# Substitutions in a minibinder against 4a-hydroxytetrahydrobiopterin dehydratase

The target was 4a-hydroxytetrahydrobiopterin dehydratase from [Candida] intermedia.

Target sequence: MRQSLIRATKATKLPLASIQKELDLINQNLPKPRWVVRSHESDQGSGTEIEGNYTLKTFAKTWEFLNTAAMHAQKARHHPTITTTYNRIKFTITTHDVGNQITNKDIRLAQAIESSYSTNFADIGRVAQVKRPESSLKEASKIINDLTKK

Starting binder: GRFRLDPPYIDDDGRRVYEFFIFPDDDDDDDDEFFRFIMRLFRFLKKYQFEAPNQDDVTIKIKFV

The predicted pose of the binder on its target:
């Protein structure tokens, strides 16, 4: 079976007006817009991306949400750049195949992530913080390297 | 999947940033093996961030190339 022969899905850069219309739908029930368009210079010229920022109530819920986002990315065959600090997450989504521009793949992934947040995470918990020894950072770095050797 | 960790840097807020680059394997994309690798990596990164001396001092950035 050769389903993998079609895995390189071609996507088309969206006009800015279409992007904004789709983001307005994603953001429509939020007190402030979460998903916005950003423009950046790259080595290959200027690019665009959509960016969504989340703050979870607890560290544990933050990683539960990240795991959920990873599941959506797997299903979509499309992955965000993830930036996370304690209980804050930034997702950045663009389509590299079309020169780092925004396509329907980016929009669909953002919608899936936002829907999961609204359904399962939006009103959960209080922030908890636990201090740990400084030496843990060195040990964690070594463990990460060992984990990825294969 | 292949994986690269760049040397960390300090951002404008004084946080140490670890950038992880993940290279999906085009030959066997979308199989359960890649997703299991991602879930193992996330479990490890959660432990890493939890064990930092100040959790606000560590930012993890994950890029798929």
């Amino acid at each position: 079976m050769r389903q993998s022969l079609i895995r390189a899905t071609k996507a088309t850069k969206l006009p800015l007006a279409s992007i904004q219309k789709e983001l307005d739908l994603i953001n429509q029930n939020l007190p402030k817009p979460r998903w916005v368009v950003r423009s950046h210079e790259s080595d290959q010229g200027s690019g665009t991306e959509i960016e969504g920022n989340y703050t979870l109530k607890t560290f544990a819920k933050t990683w539960e949400f990240l795991n959920t986002a990873a599941m959506h990315a797997q299903k979509a065959r499309h992955h965000p750049t993830i930036t996370t600090t304690y209980n804050r997450i930034k997702f950045t989504i663009t389509t590299h195949d079309v020169g780092n521009q925004i396509t329907n793949k980016d929009i669909r992934l953002a919608q899936a992530i936002e829907s999961s947040y609204s359904t399962n995470f939006a009103d959960i918990g209080r922030v908890a913080q636990v201090k740990r020894p400084e030496s843990s950072l060195k040990e964690a770095s070594k463990i990460i390297n060992d984990l990825t050797k294969k | 999947g292949r994986f690269r960790l760049d040397p960390p840097y300090i951002d404008d807020d004084g946080r140490r940033v670890y950038e992880f680059f993940i290279f999906p394997d085009d030959d066997d994309d979308d199989d359960d093996e890649f997703f299991r690798f991602i879930m193992r990596l996330f479990r490890f990164l959660k432990k890493y961030q939890f064990e930092a001396p100040n959790q606000d001092d560590v930012t993890i950035k994950i890029k798929f190339v």

All structures and binding effects here were computed, not measured, and may be mistaken.

## 1. Phe42Leu/Gln55Gly

In the binder's helix, Phe42 lay against target Trp63, Leu66 and Ala70, while loop residue Gln55 touched target Tyr86. Model output for this candidate: greatly impaired binding, so the starting design remained the current lead. Leu42 retained only Trp63, Gly55 had no stable partner, and the binder moved. Leucine was possibly too small to span this hydrophobic patch.

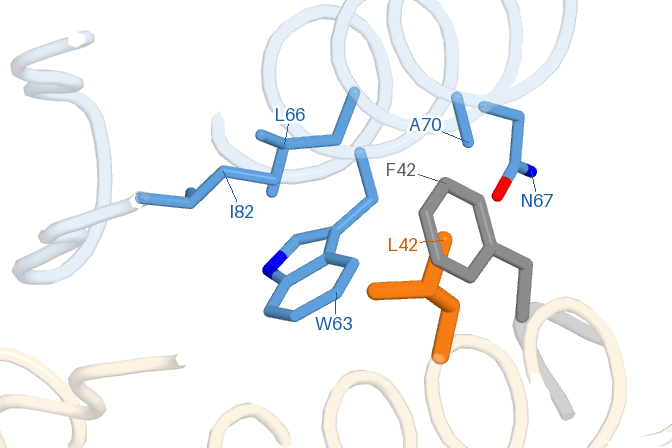
Phe42Leu, with the old side chain gray, the new one orange, and target Trp63, Leu66, Asn67, Ala70 and Ile82 blue. Dashes in these pictures mark polar contacts in a single prediction; only those that persist from model to model count as bonds in the text.

## 2. Asp56Pro/Ile60Val/Phe64Ser

Loop residue Asp56 formed a salt bridge with target Arg88. In the binder's fourth strand, Ile60 paired backbones with target Thr84 and Phe64 met target His79. Were the binder to take on these substitutions, the predicted result would be a large loss of binding. Val60 and Ser64 kept their partners, but the salt bridge vanished, the binder shifted, and its Gln49 lost hydrogen bonds to target Trp63 and Thr84. Any of the substitutions could have contributed.

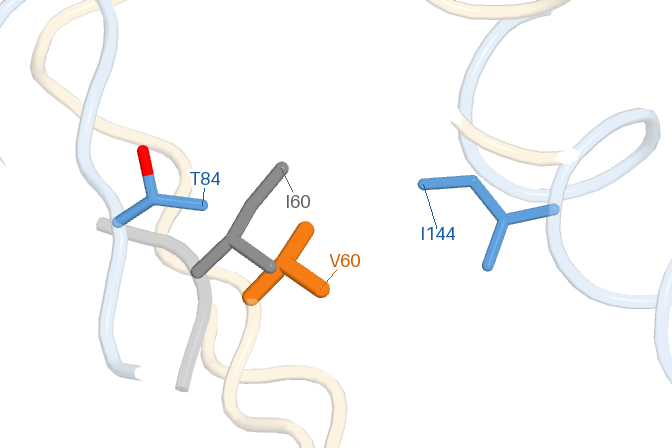
Ile60Val with target Thr84 and Ile144.

## 3. Gln55Pro/Asp56Glu

Binder Gln55 and Asp56 contacted target Tyr86 and Arg88, respectively. Bottom line on Gln55Pro/Asp56Glu: improved predicted binding, making this the current lead. Both new residues rested on Tyr86, and the salt bridge was gone. Proline may have stiffened the loop while the longer glutamate reached the aromatic ring.

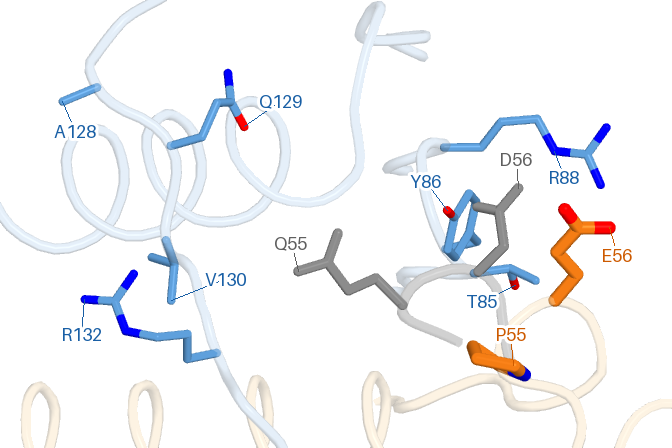
Gln55Pro/Asp56Glu near target Thr85, Tyr86 and Arg88.

## 4. Phe3Met/Glu51Gln

First-strand Phe3 touched target Leu147, and helical Glu51 grazed target Ser136 and Leu137. Model output for the pair: essentially unaltered binding, and the current lead stayed. Met3 lost its contact while Gln51 settled against Leu137, perhaps an even trade.

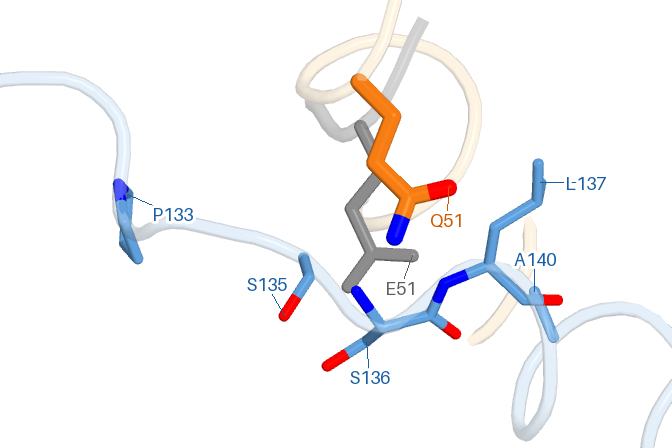
Glu51Gln near target Ser136 and Leu137.

## 5. Phe35Tyr/Met39Leu

On the binder's helix, Phe35 covered target Ala70, Met71 and Gln74, and Met39 met target Asn67. With both substitutions, the expected result was no real change in binding, and neither was kept. The replacements reached the same partners, suggesting tolerance for similar side chains, although binder Phe44 left target Ile144.

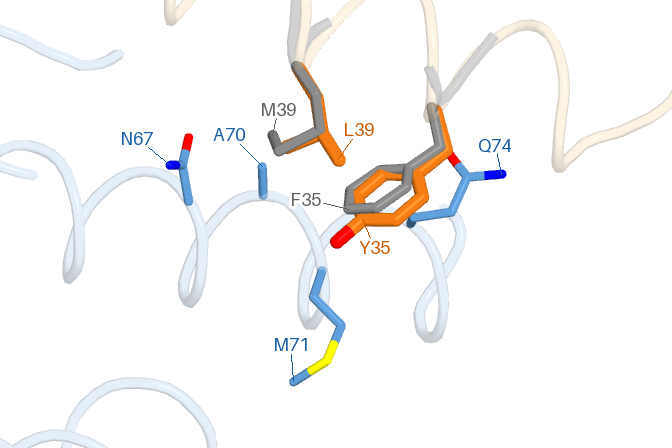
Phe35Tyr/Met39Leu with target Asn67, Ala70, Met71 and Gln74, the old binder overlaid on the new pose.

## 6. Leu5Thr/Ile60Ser/Ile62Tyr

Binder Leu5 had no lasting target contact, while Ile60 and Ile62 paired backbones with target Thr84 and Ile82. Bottom line on this candidate: poorer predicted binding. The pairing survived and Tyr62 leaned on Ile82, but the binder moved, separating its Phe42 from target Ala70 and breaking its Gln49 bond to target Trp63. The strand may seat better with aliphatic side chains.

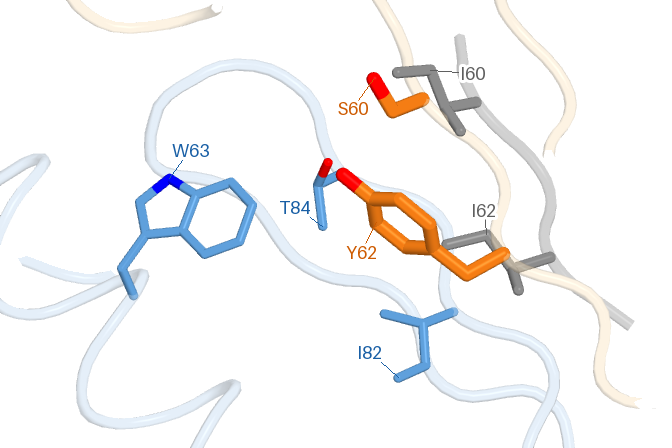
Ile60Ser/Ile62Tyr with target Trp63, Ile82 and Thr84.

## 7. Phe34Tyr/Phe50Lys/Lys61Ile

In the binder's helix, Phe34 skimmed target Gln74 and His79, and Phe50 touched target Phe59 and Pro133. Strand residue Lys61 grazed target Ile82 and Thr83. Model output for this candidate: improved binding, and it became the current lead. Tyr34 stayed peripheral and Lys50 kept Phe59, while binder Ile61 and Ile62 settled against target Thr83 and Ile82. Isoleucine's preference for strands may have helped, though its effect was not isolated.

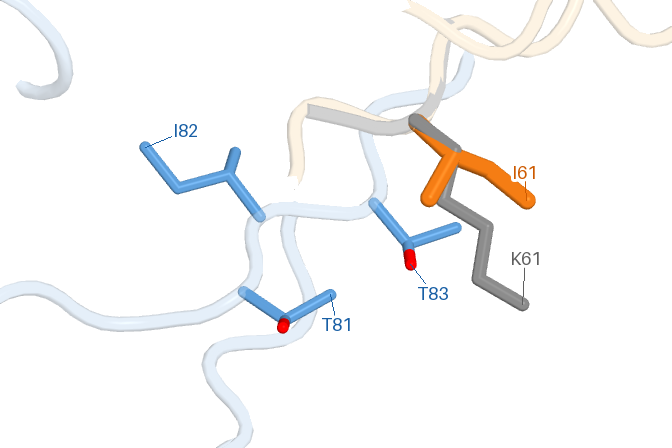
Lys61Ile with target Thr81, Ile82 and Thr83, the old binder overlaid.

## 8. Ile62Thr/Phe64Lys

Binder Ile62 and Phe64 lay against target Ile82 and His79, respectively. Replacing both resulted in a large predicted loss of binding. Thr62 kept only its backbone bond, Lys64 hydrogen-bonded to His79, and binder Gln49 lost its bond to target Trp63. The new polar contact apparently could not replace hydrophobic bulk.

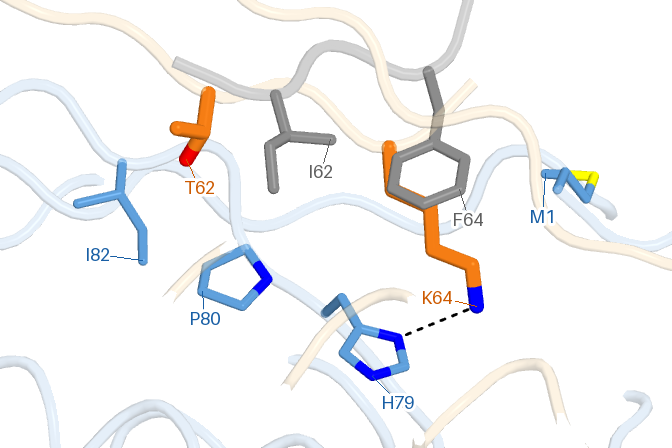
Ile62Thr/Phe64Lys near target His79, Pro80 and Ile82.

## 9. Asp31Gln/Pro53Trp/Phe64Ser

Helical Asp31 made a backbone hydrogen bond to target Gln74 and a salt bridge with target Arg77. Loop residue Pro53 had no stable partner, and Phe64 met target His79. Bottom line on these substitutions: much poorer predicted binding. Gln31 only brushed Arg77, Ser64 kept His79, and Trp53 reached target Phe59, Ala140 and Ile143. The binder shifted, pulling its Phe42 off target Leu66, Ala70 and Ile82, which probably outweighed the gains.

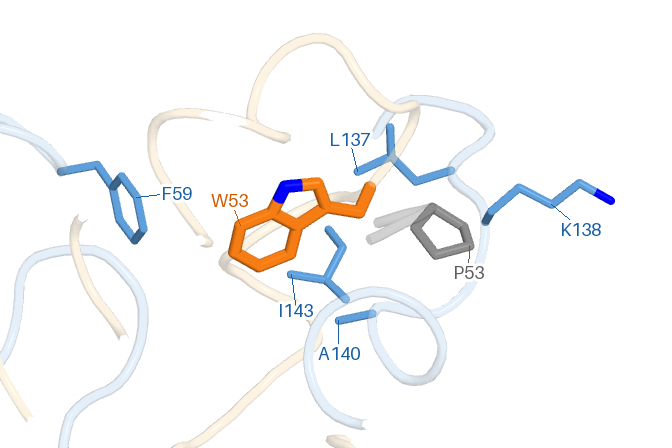
Pro53Trp near target Phe59, Ala140 and Ile143, the old binder overlaid.

## 10. Phe21Tyr/Lys46Glu

Third-strand Phe21 made no consistent target contact, and helical Lys46 lay along target Phe59 and Trp63. Model output for the pair: about the same binding, so neither was retained. Tyr21 stayed unengaged and Glu46 kept both partners, suggesting that the rings used the side chain's carbon stem more than its charge.

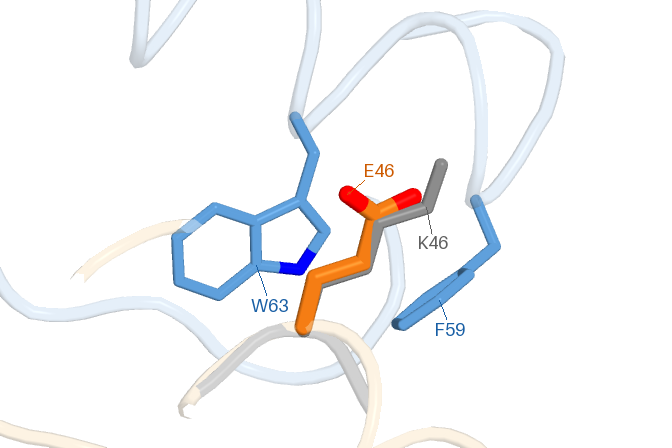
Lys46Glu with target Phe59 and Trp63.

## 11. Glu56Asn/Val58Leu/Ile60Lys

Binder Glu56 touched target Tyr86, Val58 skimmed target Thr84 through Tyr86, and Ile60 paired with target Thr84. Were the binder to adopt this set, the expected result would be a loss of binding. Asn56 and Leu58 preserved their contacts. Lys60 additionally reached target Trp63, which lost its hydrogen bond to binder Gln49, so the added charge may have disturbed that site.

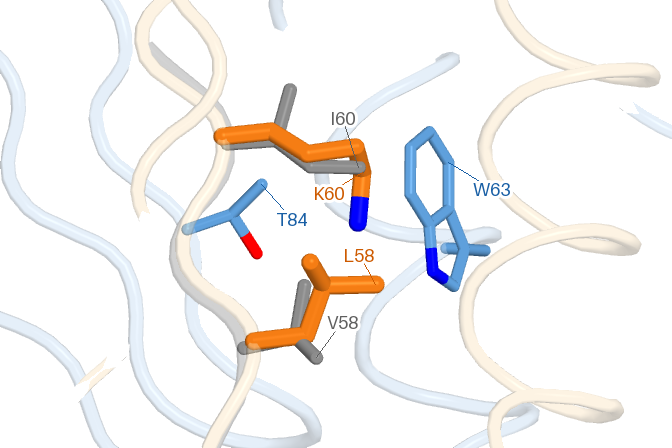
Val58Leu/Ile60Lys with target Trp63 and Thr84, the old binder overlaid.

## 12. Gln49Arg/Phe64Met

Helical Gln49 touched target Phe59 and hydrogen-bonded to target Trp63, while Phe64 met target His79. Bottom line on this candidate: far poorer computed binding. Met64 kept His79, and Arg49 lay against target Phe59 and Tyr86 in a displaced binder. Arginine's side chain cannot accept tryptophan's hydrogen bond, which plausibly contributed.

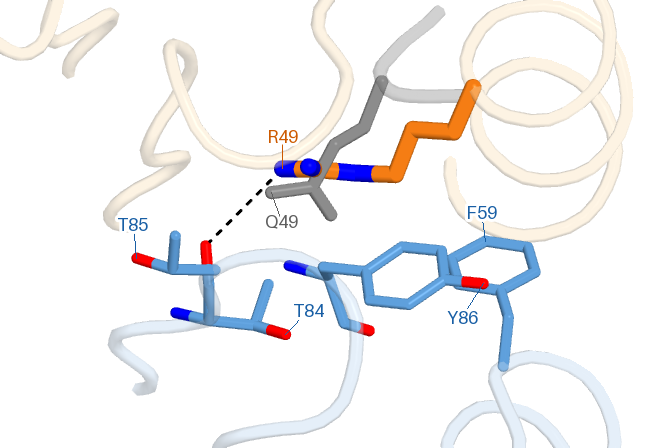
Gln49Arg near target Phe59 and Tyr86, the old binder overlaid.

## 13. Met39Leu/Ile60Leu

Binder Met39 touched target Asn67, and Ile60 paired with target Thr84. Model output for the pair: little change in binding, leaving the current lead in place. Both contacts persisted and Leu60 reached target Trp63, although binder Ile61 left target Thr83. An uncharged leucine seemed to fit without upsetting binder Gln49.

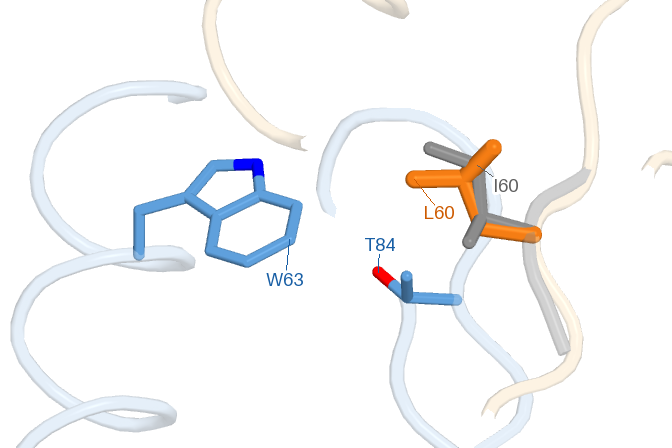
Ile60Leu with target Trp63 and Thr84.

## 14. Ile38Arg/Phe42Tyr

Helical Ile38 grazed target Ala70, and Phe42 nestled among target Trp63, Leu66, Ala70 and Ile82. Taking on both substitutions brought a large predicted loss of binding. The binder moved, Arg38 made only glancing contacts, and Tyr42 retained just Trp63. A hydroxyl and a nearby charge probably suited this nonpolar patch poorly.

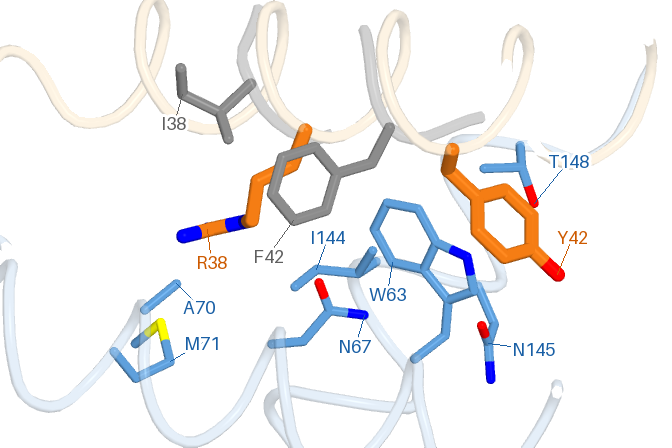
Ile38Arg/Phe42Tyr near target Trp63, Asn67, Ala70 and Met71, the old binder overlaid.

## 15. Pro55Val/Glu56Asp

Binder Pro55 and Glu56 both rested on target Tyr86. Bottom line on these substitutions: poorer modelled binding. Val55 held Tyr86, but the binder shifted and Asp56 only skimmed target Thr85, Tyr86 and Arg88. A looser loop, a shorter side chain or both could have been responsible.

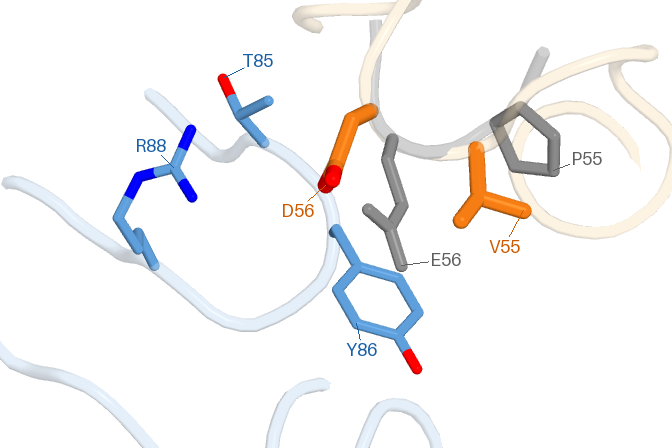
Pro55Val/Glu56Asp with target Thr85, Tyr86 and Arg88, the old binder overlaid.

## 16. Phe42Leu/Pro55Asp/Ile61Lys

Binder Phe42 spanned the target's hydrophobic patch, Pro55 met target Tyr86, and Ile61 met target Thr83. Model output for this candidate: severely impaired binding. In the repositioned binder, Leu42 reached only target Trp63, Lys61 moved to target Thr81, and the loop released Tyr86. Losing the aromatic ring was again a likely contributor.

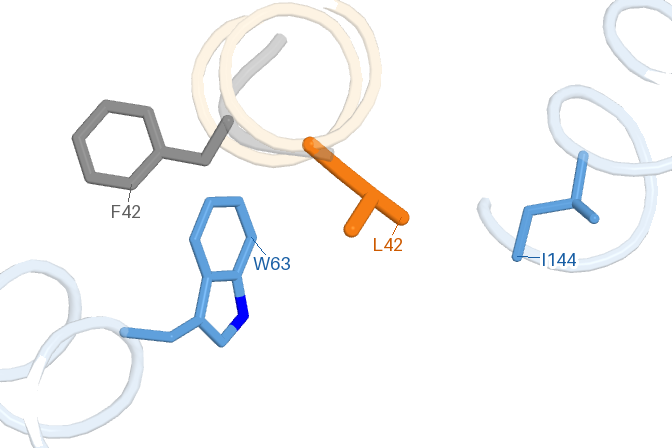
Phe42Leu with target Trp63 and Ile144, the old binder overlaid.

## 17. Met39Glu/Gln49Asp/Lys50Asp

Binder Met39 touched target Asn67, Gln49 bonded to target Trp63, and both Gln49 and Lys50 met target Phe59. Were the binder to take on these substitutions, the predicted result would be a steep loss of binding. Glu39 and Asp49 ended up at target Thr148 and Leu137, and Asp50 had no stable partner. The added carboxylates may have driven the helix from its largely nonpolar seat.

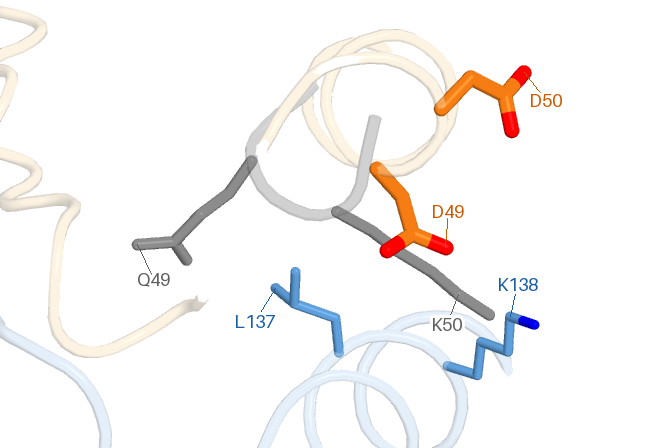
Gln49Asp/Lys50Asp with target Leu137 and Lys138, the old binder overlaid.

## 18. Asp12Ser/Pro24Lys/Phe35Leu

Binder loop residues Asp12 and Pro24 lacked lasting target contacts, while Phe35 covered target Ala70, Met71 and Gln74. Bottom line on this candidate: predicted binding largely unaffected, and it was not adopted. Ser12 and Lys24 stayed unengaged and Leu35 gave up only Ala70, suggesting that this ring was dispensable.

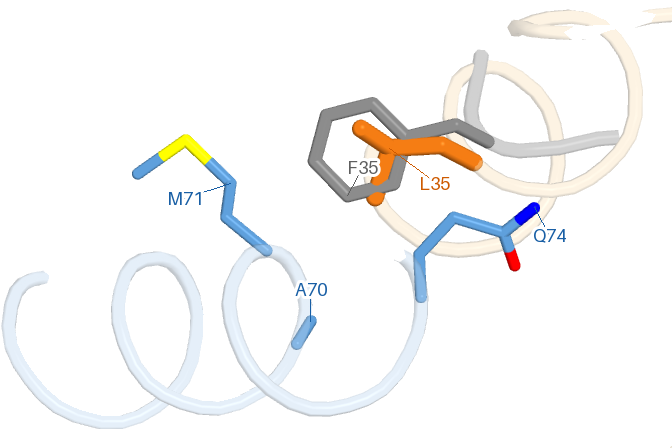
Phe35Leu with target Ala70, Met71 and Gln74.

## Final design and target preferences

The best design was candidate 7, carrying Phe34Tyr/Phe50Lys/Gln55Pro/Asp56Glu/Lys61Ile. It was predicted to bind far better than the start, with a confidently modelled interface.

Final binder: GRFRLDPPYIDDDGRRVYEFFIFPDDDDDDDDEYFRFIMRLFRFLKKYQKEAPNPEDVTIIIKFV

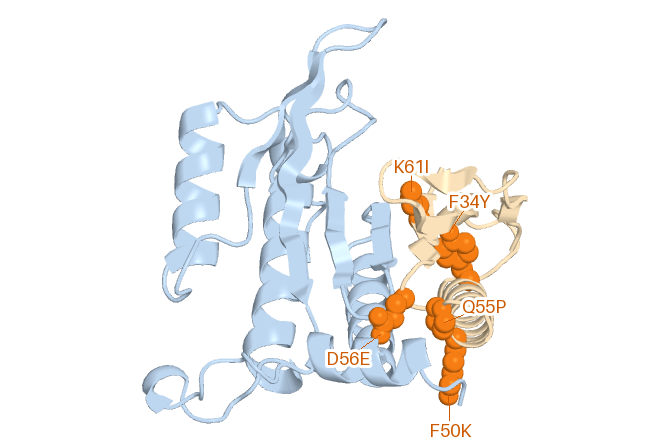
The final complex, with the target pale blue, the binder pale orange, and side chains differing from the start as orange spheres.

The predictions favored a binder helix that placed Phe42 among target Trp63, Leu66, Ala70 and Ile82 and offered Gln49 as a hydrogen-bond partner for Trp63. Alongside it, they favored a strand paired with target Ile82 and Thr84, with aliphatic side chains at binder positions 60 to 62 and Phe64 against target His79. In the binder's loop, Pro55 with Glu56 suited target Tyr86. Binder position 35 tolerated tyrosine or leucine, 39 leucine, and 46 glutamate.

The predictions disfavored replacing binder Phe42 or Phe64, breaking the Gln49 hydrogen bond, putting polar residues at 60 or 62, and making 39, 49 and 50 acidic together. These changes always came in combinations, so their individual costs remained inferences. New contacts elsewhere did not rescue any candidate that unseated Phe42.